Biochemist: What is the most distinctive residue at this site?

Structural biologist: A tryptophan on one of the target's helices, flanked by both hydrophobic and charged side chains. The target is a DUF6673 domain-containing protein from Lachnospiraceae, and the binder is a nanobody.

Biochemist: Here is the target sequence: MFEWNKEKFDFNFLNADIMKRFDAAEKTMWDGLSGYEKEHAPDGNLTADGVIAECSIIDTFFDDLFGEGTAGKMFTQEHDLGERVKAVKKLYRLREEQLKGHARAVDDITRLAQGK

And here is the starting nanobody, our first template for edits: QVQLQESGGGLVQAGGSLRLSCAASRSDDLIIMMNWYRQPPGMQRELVATIWSSGSTDYADSVKGRFTISRDRARNTVYLQMNSLKPEDTGVYYCNARGWSSDSVGRVSYWGQGTQVTVSS

How do they meet?

Structural biologist: All structures and effects on binding here come from a prediction model, not from laboratory measurement. Numbering runs sequentially along each chain, without an antibody scheme. That tryptophan is the target's Trp30, and the binder surrounds it with Ile32 and Met33 from CDR1, Trp52 from CDR2, and Trp100 and Arg107 from CDR3.

Biochemist: So if I change the binder's serine 53 to threonine, does binding go down?

Structural biologist: No, it is predicted to hold steady. Both residues offer a hydroxyl, and this CDR2 position keeps its hydrogen bond to target Arg95. The binder's Arg98 also settles against target Trp30, but the template stays.

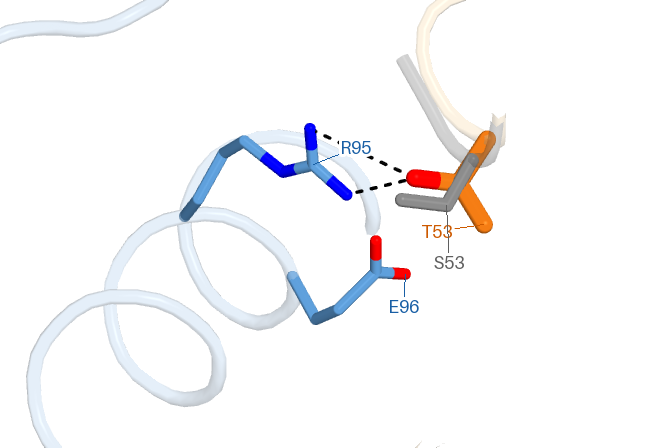
Serine 53 to threonine near Arg95 and Glu96, with the old side chain gray, the new one orange and target residues blue. Only one of the repeated predictions is pictured each time, with dashes for its possible hydrogen bonds; the discussion ignores those that don't recur across predictions.

Biochemist: What is the net effect of valine 105 to proline, in CDR3?

Structural biologist: No net effect is predicted. Valine rests on the target's Leu81 and Val85, while proline keeps only Val85. A compact nonpolar ring seems an adequate substitute, though we keep valine.

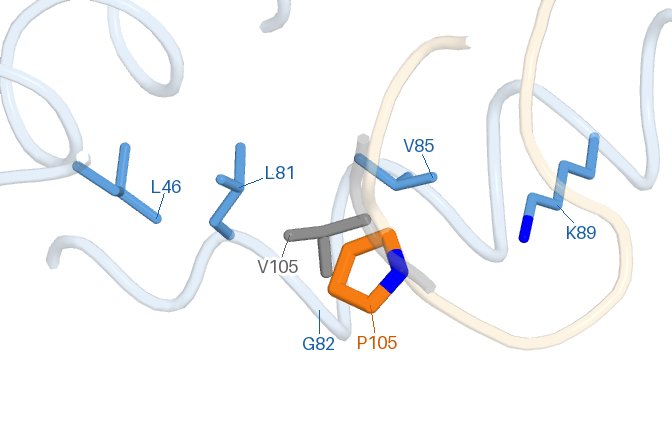
Valine 105 to proline, near target Leu81 and Val85.

Biochemist: Would leucine 30 to isoleucine, tryptophan 52 to arginine and serine 56 to methionine disrupt binding?

Structural biologist: No, modelled binding looks undisturbed. Ile30 keeps the target's Lys89 and Tyr92 and adds Arg93. Arg52 gives up target Trp30 but still lies along Lys27 and forms a salt bridge with Glu26, while Met56 leans on target Asp23. Gains may offset losses, and the template is unchanged.

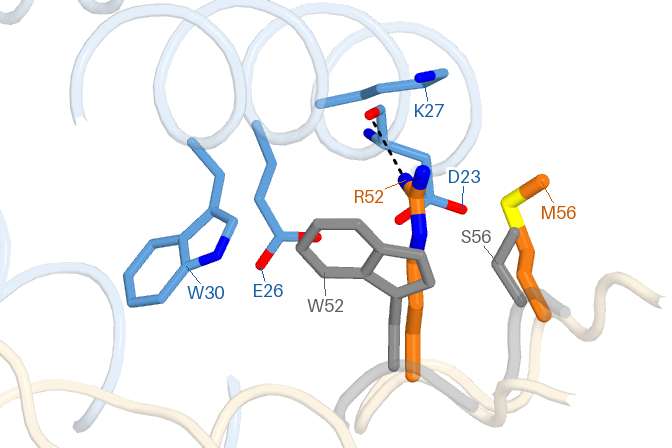
Tryptophan 52 to arginine and serine 56 to methionine, beside target Asp23, Glu26, Lys27 and Trp30.

Biochemist: Do tryptophan 52 to methionine, aspartate 58 to tyrosine and tryptophan 100 to methionine reduce binding?

Structural biologist: Yes, they reduce predicted binding. Trp100 spans the target's Met29, Trp30, Leu33, Val85, Val88 and Lys89, whereas Met100 reaches only Trp30 and Val88. Met52 keeps target Glu26 but loses Lys27 and Trp30, although Tyr58 now meets Lys27. Flexible chains probably cover this surface less well than broad rings, but the edits cannot be separated.

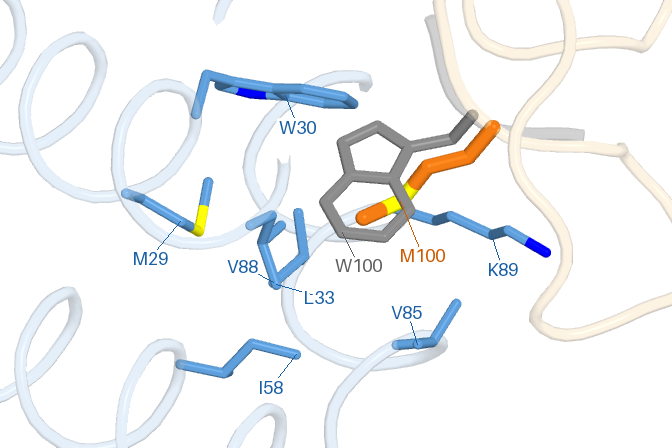
Tryptophan 100 to methionine, among target Met29, Trp30, Leu33, Val85, Val88 and Lys89.

Biochemist: Does the binder stick better with isoleucine 32 to phenylalanine, glycine 99 to arginine and tryptophan 100 to tyrosine?

Structural biologist: No, predicted binding is far worse. Phe32 retains the target's Trp30 and Tyr92, but Tyr100 misses Met29 and Leu33, and the binder's Leu30 slips off Tyr92. Arg99 finds no stable partner. The smaller ring at 100 or the loss of a flexible glycine could be responsible.

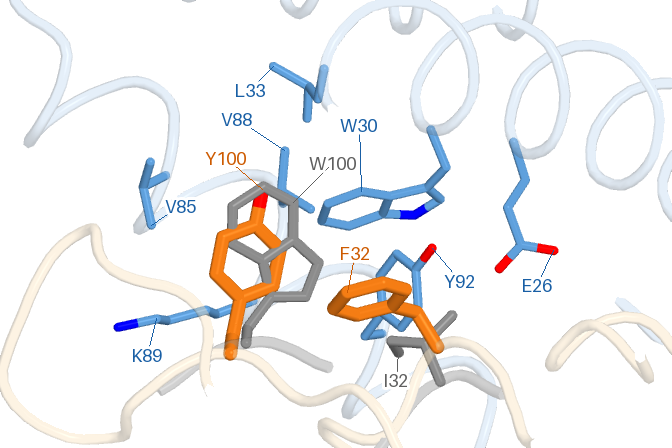
Tryptophan 100 to tyrosine and isoleucine 32 to phenylalanine, around target Trp30, Leu33 and Tyr92.

Biochemist: For glycine 106 to arginine, which way does binding move?

Structural biologist: Upward in the prediction, so this mutant becomes the template. The CDR3 glycine has no lasting contact, and arginine only brushes Gly44 in a target loop. Its positive charge may suit nearby target Asp43, but so faint a contact does not really explain the gain.

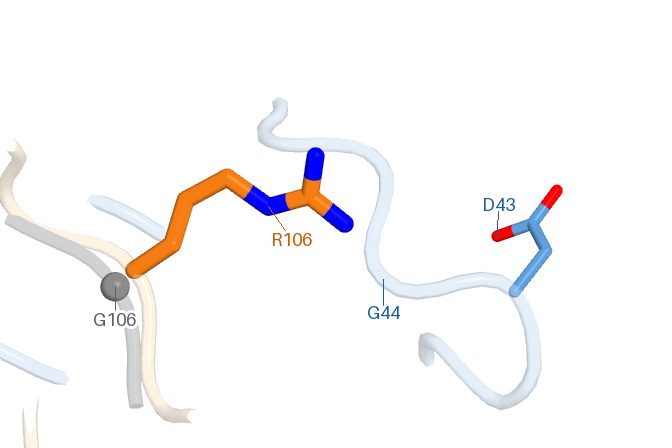
Glycine 106 to arginine, beside target Asp43 and Gly44.

Biochemist: If I introduce serine 101 to arginine, serine 104 to threonine and valine 105 to methionine, does binding go down?

Structural biologist: Yes, it is predicted to drop sharply. Positions 101 and 104 lose their backbone hydrogen bonds to target Lys89, and the binder's Trp100 also leaves that lysine. Met105 trades target Leu81 for Lys86 while keeping Val85. I infer that the bulkier set disturbs how CDR3 sits.

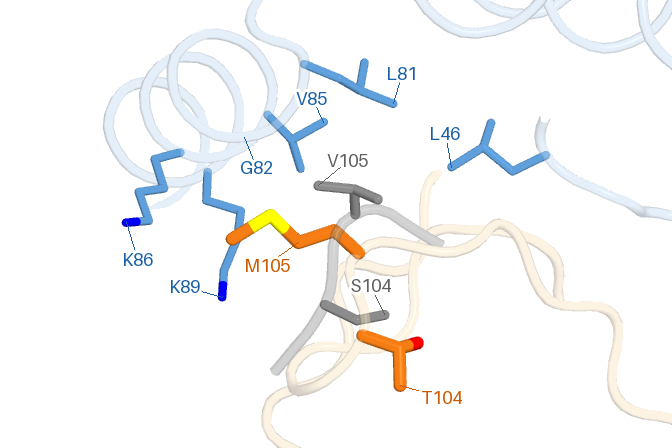
Valine 105 to methionine and serine 104 to threonine, near target Leu81, Val85, Lys86 and Lys89.

Biochemist: What is the net effect of arginine 107 to leucine?

Structural biologist: Essentially none in the model, so arginine stays. Leucine gives up salt bridges to the target's Glu37 and Glu54 but still lies against Trp30, Leu33 and Glu37. That suggests nonpolar contact can do the job here without the charge.

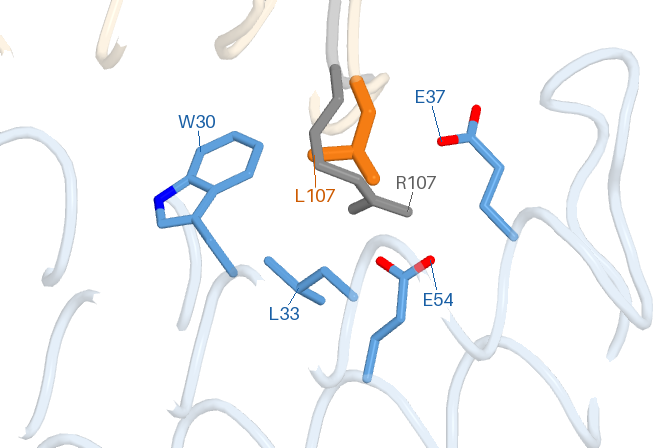
Arginine 107 to leucine, with target Trp30, Leu33, Glu37 and Glu54.

Biochemist: Would methionine 34 to leucine, serine 53 to asparagine and serine 56 to histidine disrupt binding?

Structural biologist: No, predicted binding is about the same, and so the template stands. Position 34 makes no steady contact either way. Asn53 loses the hydrogen bond to target Arg95, and His56 rests on target Asp23. The binder's Ser54 and Asp58 also lose their polar links to Asp23 and Lys27, so these links seem individually expendable in this setting.

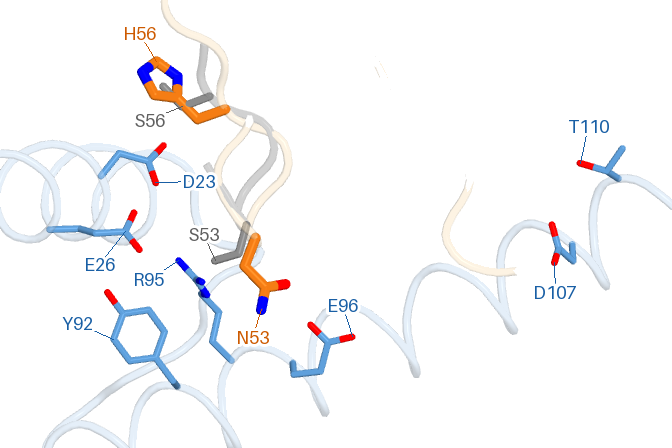
Serine 53 to asparagine and serine 56 to histidine, near target Asp23, Arg95 and Glu96.

Biochemist: Do arginine 26 to tyrosine, leucine 30 to serine and tryptophan 100 to serine reduce binding?

Structural biologist: Yes, predicted binding falls steeply, and the model cannot place the binder with confidence. Arg26 has no steady contact in the template, but Leu30 covers the target's Lys89 and Tyr92, and Trp100 fills the hydrophobic patch. Shrinking both to serine plausibly removes too much nonpolar surface.

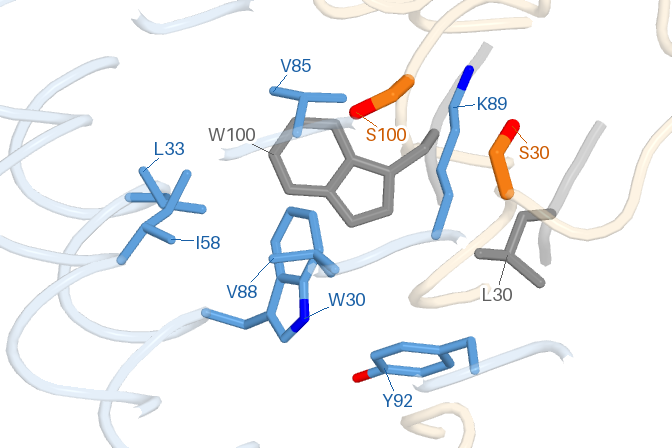
Tryptophan 100 to serine and leucine 30 to serine, with target Trp30, Val88, Lys89 and Tyr92.

Biochemist: Does the binder stick better with serine 54 to glycine, valine 105 to proline and arginine 107 to leucine?

Structural biologist: Yes, predicted binding improves, and all three enter the template. Pro105 now touches both target Leu81 and Val85, and Leu107 covers Trp30, Leu33 and Glu37 without salt bridges. Gly54 gives up the hydrogen bond to target Asp23 and only grazes Phe13, Arg95 and Leu99. Proline and leucine are each neutral alone, so glycine or the combination may be responsible; the contacts do not say which.

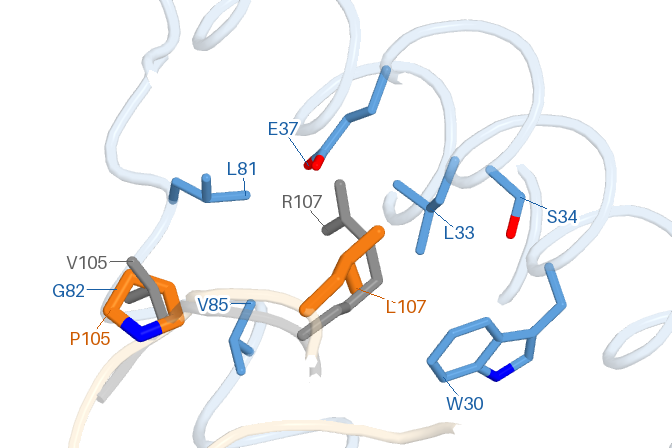
Arginine 107 to leucine and valine 105 to proline, against target Trp30, Leu33, Leu81 and Val85.

Biochemist: Which way does binding move with isoleucine 32 to valine?

Structural biologist: Neither way in the prediction, so isoleucine stays. Valine is a carbon shorter yet still meets the target's Trp30 and Tyr92, and the binder's Trp100 now reaches Tyr92 too. Either branched side chain appears sufficient.

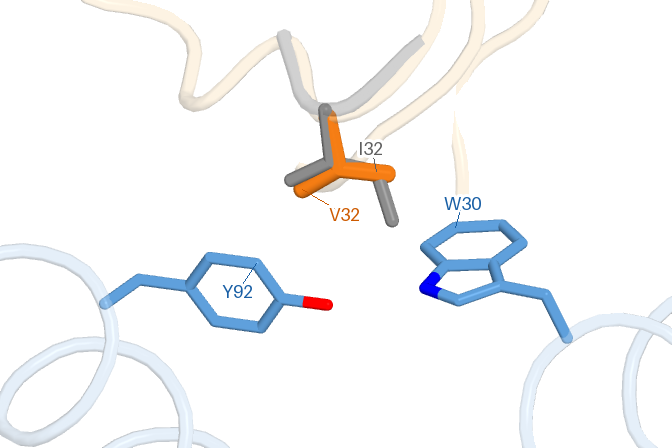
Isoleucine 32 to valine, beside target Trp30 and Tyr92.

Biochemist: If I introduce tryptophan 52 to tyrosine, serine 56 to tyrosine and serine 109 to asparagine, does binding go down?

Structural biologist: No, computed binding holds steady, and the template is kept. Tyr52 covers the target's Glu26, Lys27 and Trp30 as tryptophan does, so another aromatic ring seems acceptable. Tyr56 rests on target Asp23, Asn109 skims Glu37, and the binder's Arg98 pairs with that glutamate, all without net benefit.

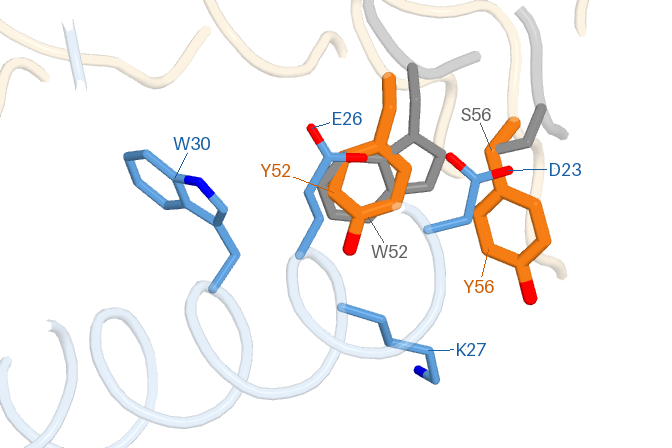
Tryptophan 52 to tyrosine and serine 56 to tyrosine, along target Asp23, Glu26, Lys27 and Trp30.

Biochemist: What is the net effect of tryptophan 52 to asparagine?

Structural biologist: A large net loss in predicted binding. Asparagine hydrogen-bonds to the target's Asp23 and Glu26 but no longer reaches Lys27 or Trp30. The binder's Asp58 loses its salt bridge to Lys27, and Trp100 loses target Lys89. Since mutants with tyrosine or arginine hold up, this position probably needs a large side chain lying along Lys27.

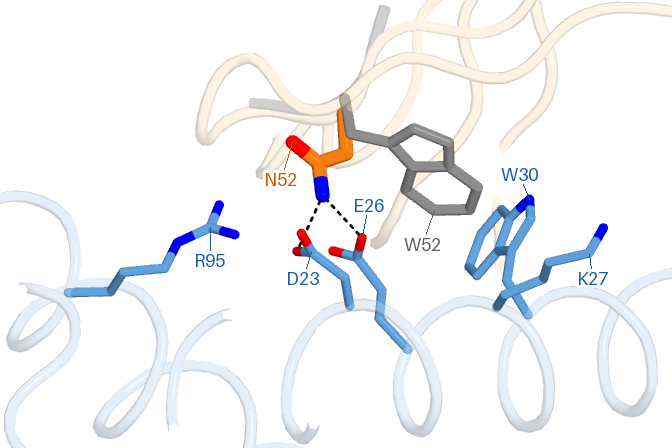
Tryptophan 52 to asparagine, with target Asp23, Glu26, Lys27 and Trp30.

Biochemist: Would serine 56 to aspartate disrupt binding?

Structural biologist: No, it looks undisturbed in the model, and serine stays. Serine hardly touches the target, while aspartate forms a salt bridge with target Lys27 but sits near the like charge of Asp23. Attraction and repulsion may cancel.

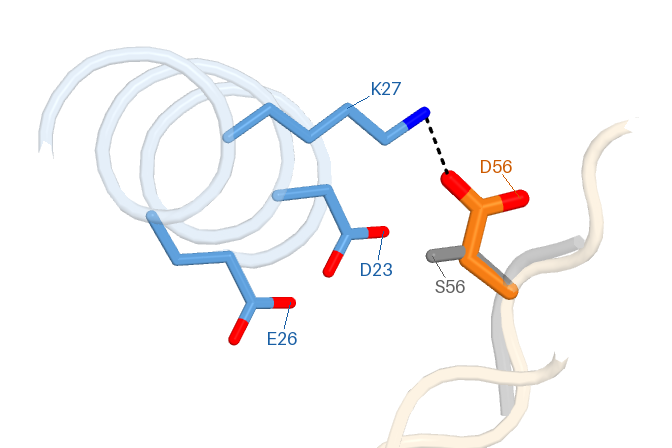
Serine 56 to aspartate, near target Asp23, Glu26 and Lys27.

Biochemist: Does serine 53 to tyrosine reduce binding?

Structural biologist: Yes, the prediction is weaker binding. Tyrosine abandons the hydrogen bond to target Arg95 and instead presses on and hydrogen-bonds to Glu96, which loses its salt bridge with the binder's framework Arg73. The asparagine mutant loses Arg95 harmlessly, so the ring's displacement of that bridge is the likelier cause.

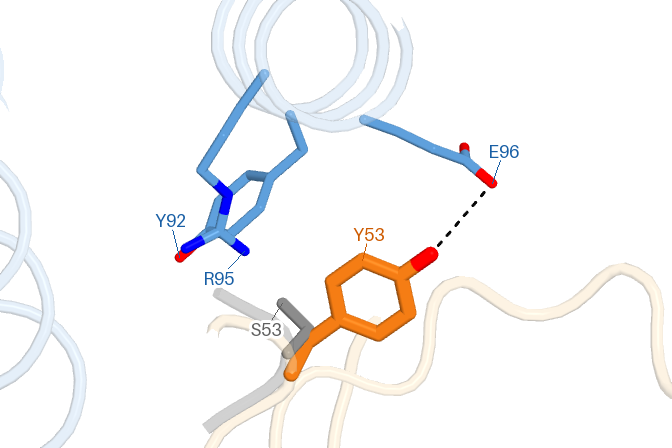
Serine 53 to tyrosine, near target Tyr92, Arg95 and Glu96.

Biochemist: Does the binder stick better with serine 53 to glycine, arginine 98 to glutamine and serine 101 to alanine?

Structural biologist: Yes, modelled binding improves, making this the template. Arg98 only skims target Ser34, whereas Gln98 lies against target Trp30 and hydrogen-bonds to it. Gly53 gives up the bond to target Arg95. Ala101 keeps its backbone bond to target Lys89, the binder's Ser102 adds another, and Arg106 bonds to the backbone of target Asp43. Glutamine is a tempting explanation, but no mutant isolates it.

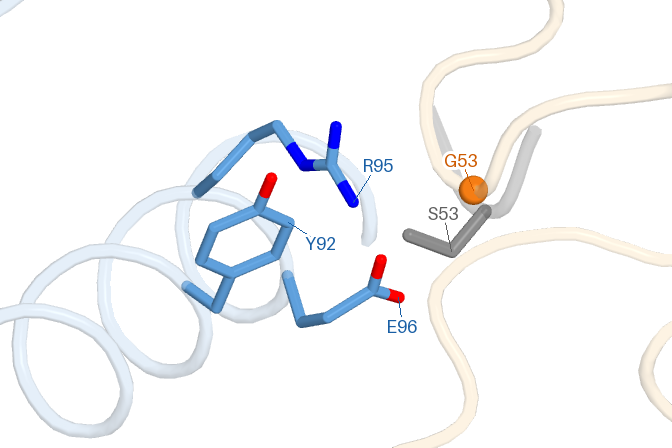
Serine 53 to glycine, near target Tyr92, Arg95 and Glu96.

Biochemist: Which way does binding move with isoleucine 32 to valine, glycine 54 to proline and leucine 107 to lysine?

Structural biologist: Steeply downward in the prediction. Val32 keeps its contacts, Pro54 presses on the target's Phe13, Arg95 and Leu99, and Lys107 trades contact with Glu37 for a salt bridge to target Glu54. Meanwhile the binder's Arg73 loses Glu96, and Gln98 leaves Trp30. Valine alone is tolerated earlier, as is a positive charge at 107, so I suspect rigid proline distorts CDR2, though lysine may contribute.

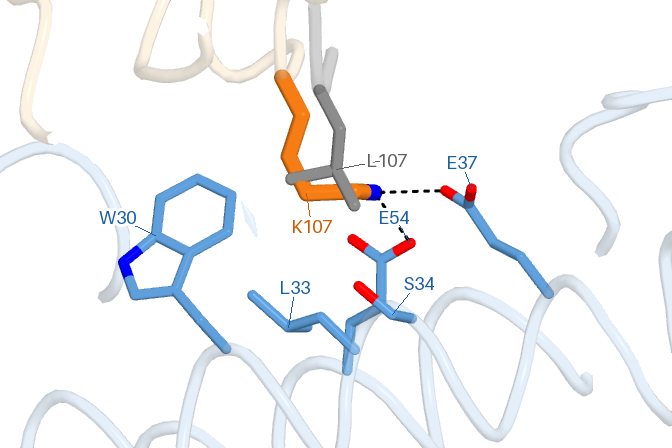
Leucine 107 to lysine, with target Trp30, Leu33, Glu37 and Glu54.

Biochemist: Which design is best overall?

Structural biologist: The template carrying Gly53, Gly54, Gln98, Ala101, Pro105, Arg106 and Leu107. It is predicted to bind far better than the start, with a confidently modelled interface.

Its sequence is: QVQLQESGGGLVQAGGSLRLSCAASRSDDLIIMMNWYRQPPGMQRELVATIWGGGSTDYADSVKGRFTISRDRARNTVYLQMNSLKPEDTGVYYCNAQGWASDSPRLVSYWGQGTQVTVSS

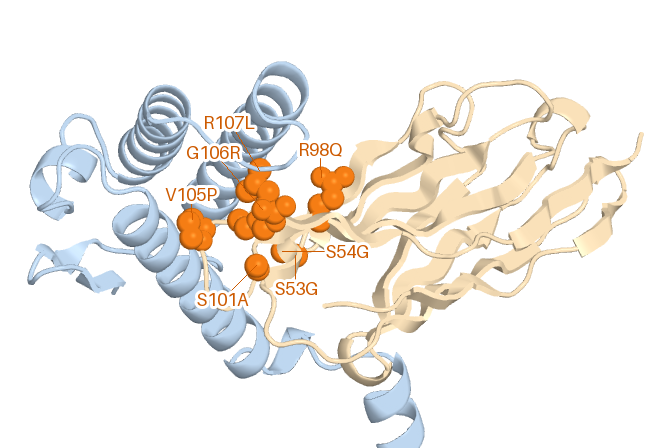
The final complex, with the target pale blue, the binder pale orange and side chains that differ from the start as orange spheres.

Biochemist: So what does this target want from a binder?

Structural biologist: The predictions favor broad coverage of target Trp30 and its hydrophobic neighbours. On the binder, that means tryptophan at 100, a large side chain such as tryptophan or tyrosine at 52, and aliphatic residues at 30 and 32 against target Tyr92. Leucine serves at 107, valine or proline at 105, and glutamine at 98 offers Trp30 a hydrogen bond. Around this core, they favor arginine at 106, small residues at 101 and 104 with the CDR3 backbone bonded to target Lys89, and small residues at 53 and 54 with Arg73 paired to target Glu96. Position 56 is permissive.

They disfavor a short polar residue at 52 and a bulky ring at 53. Less certainly, because those edits come in groups, they argue against replacing Trp100, enlarging residues 101, 104 and 105 together, or putting proline at 54. New polar contacts are not expected to make up for lost packing at the core.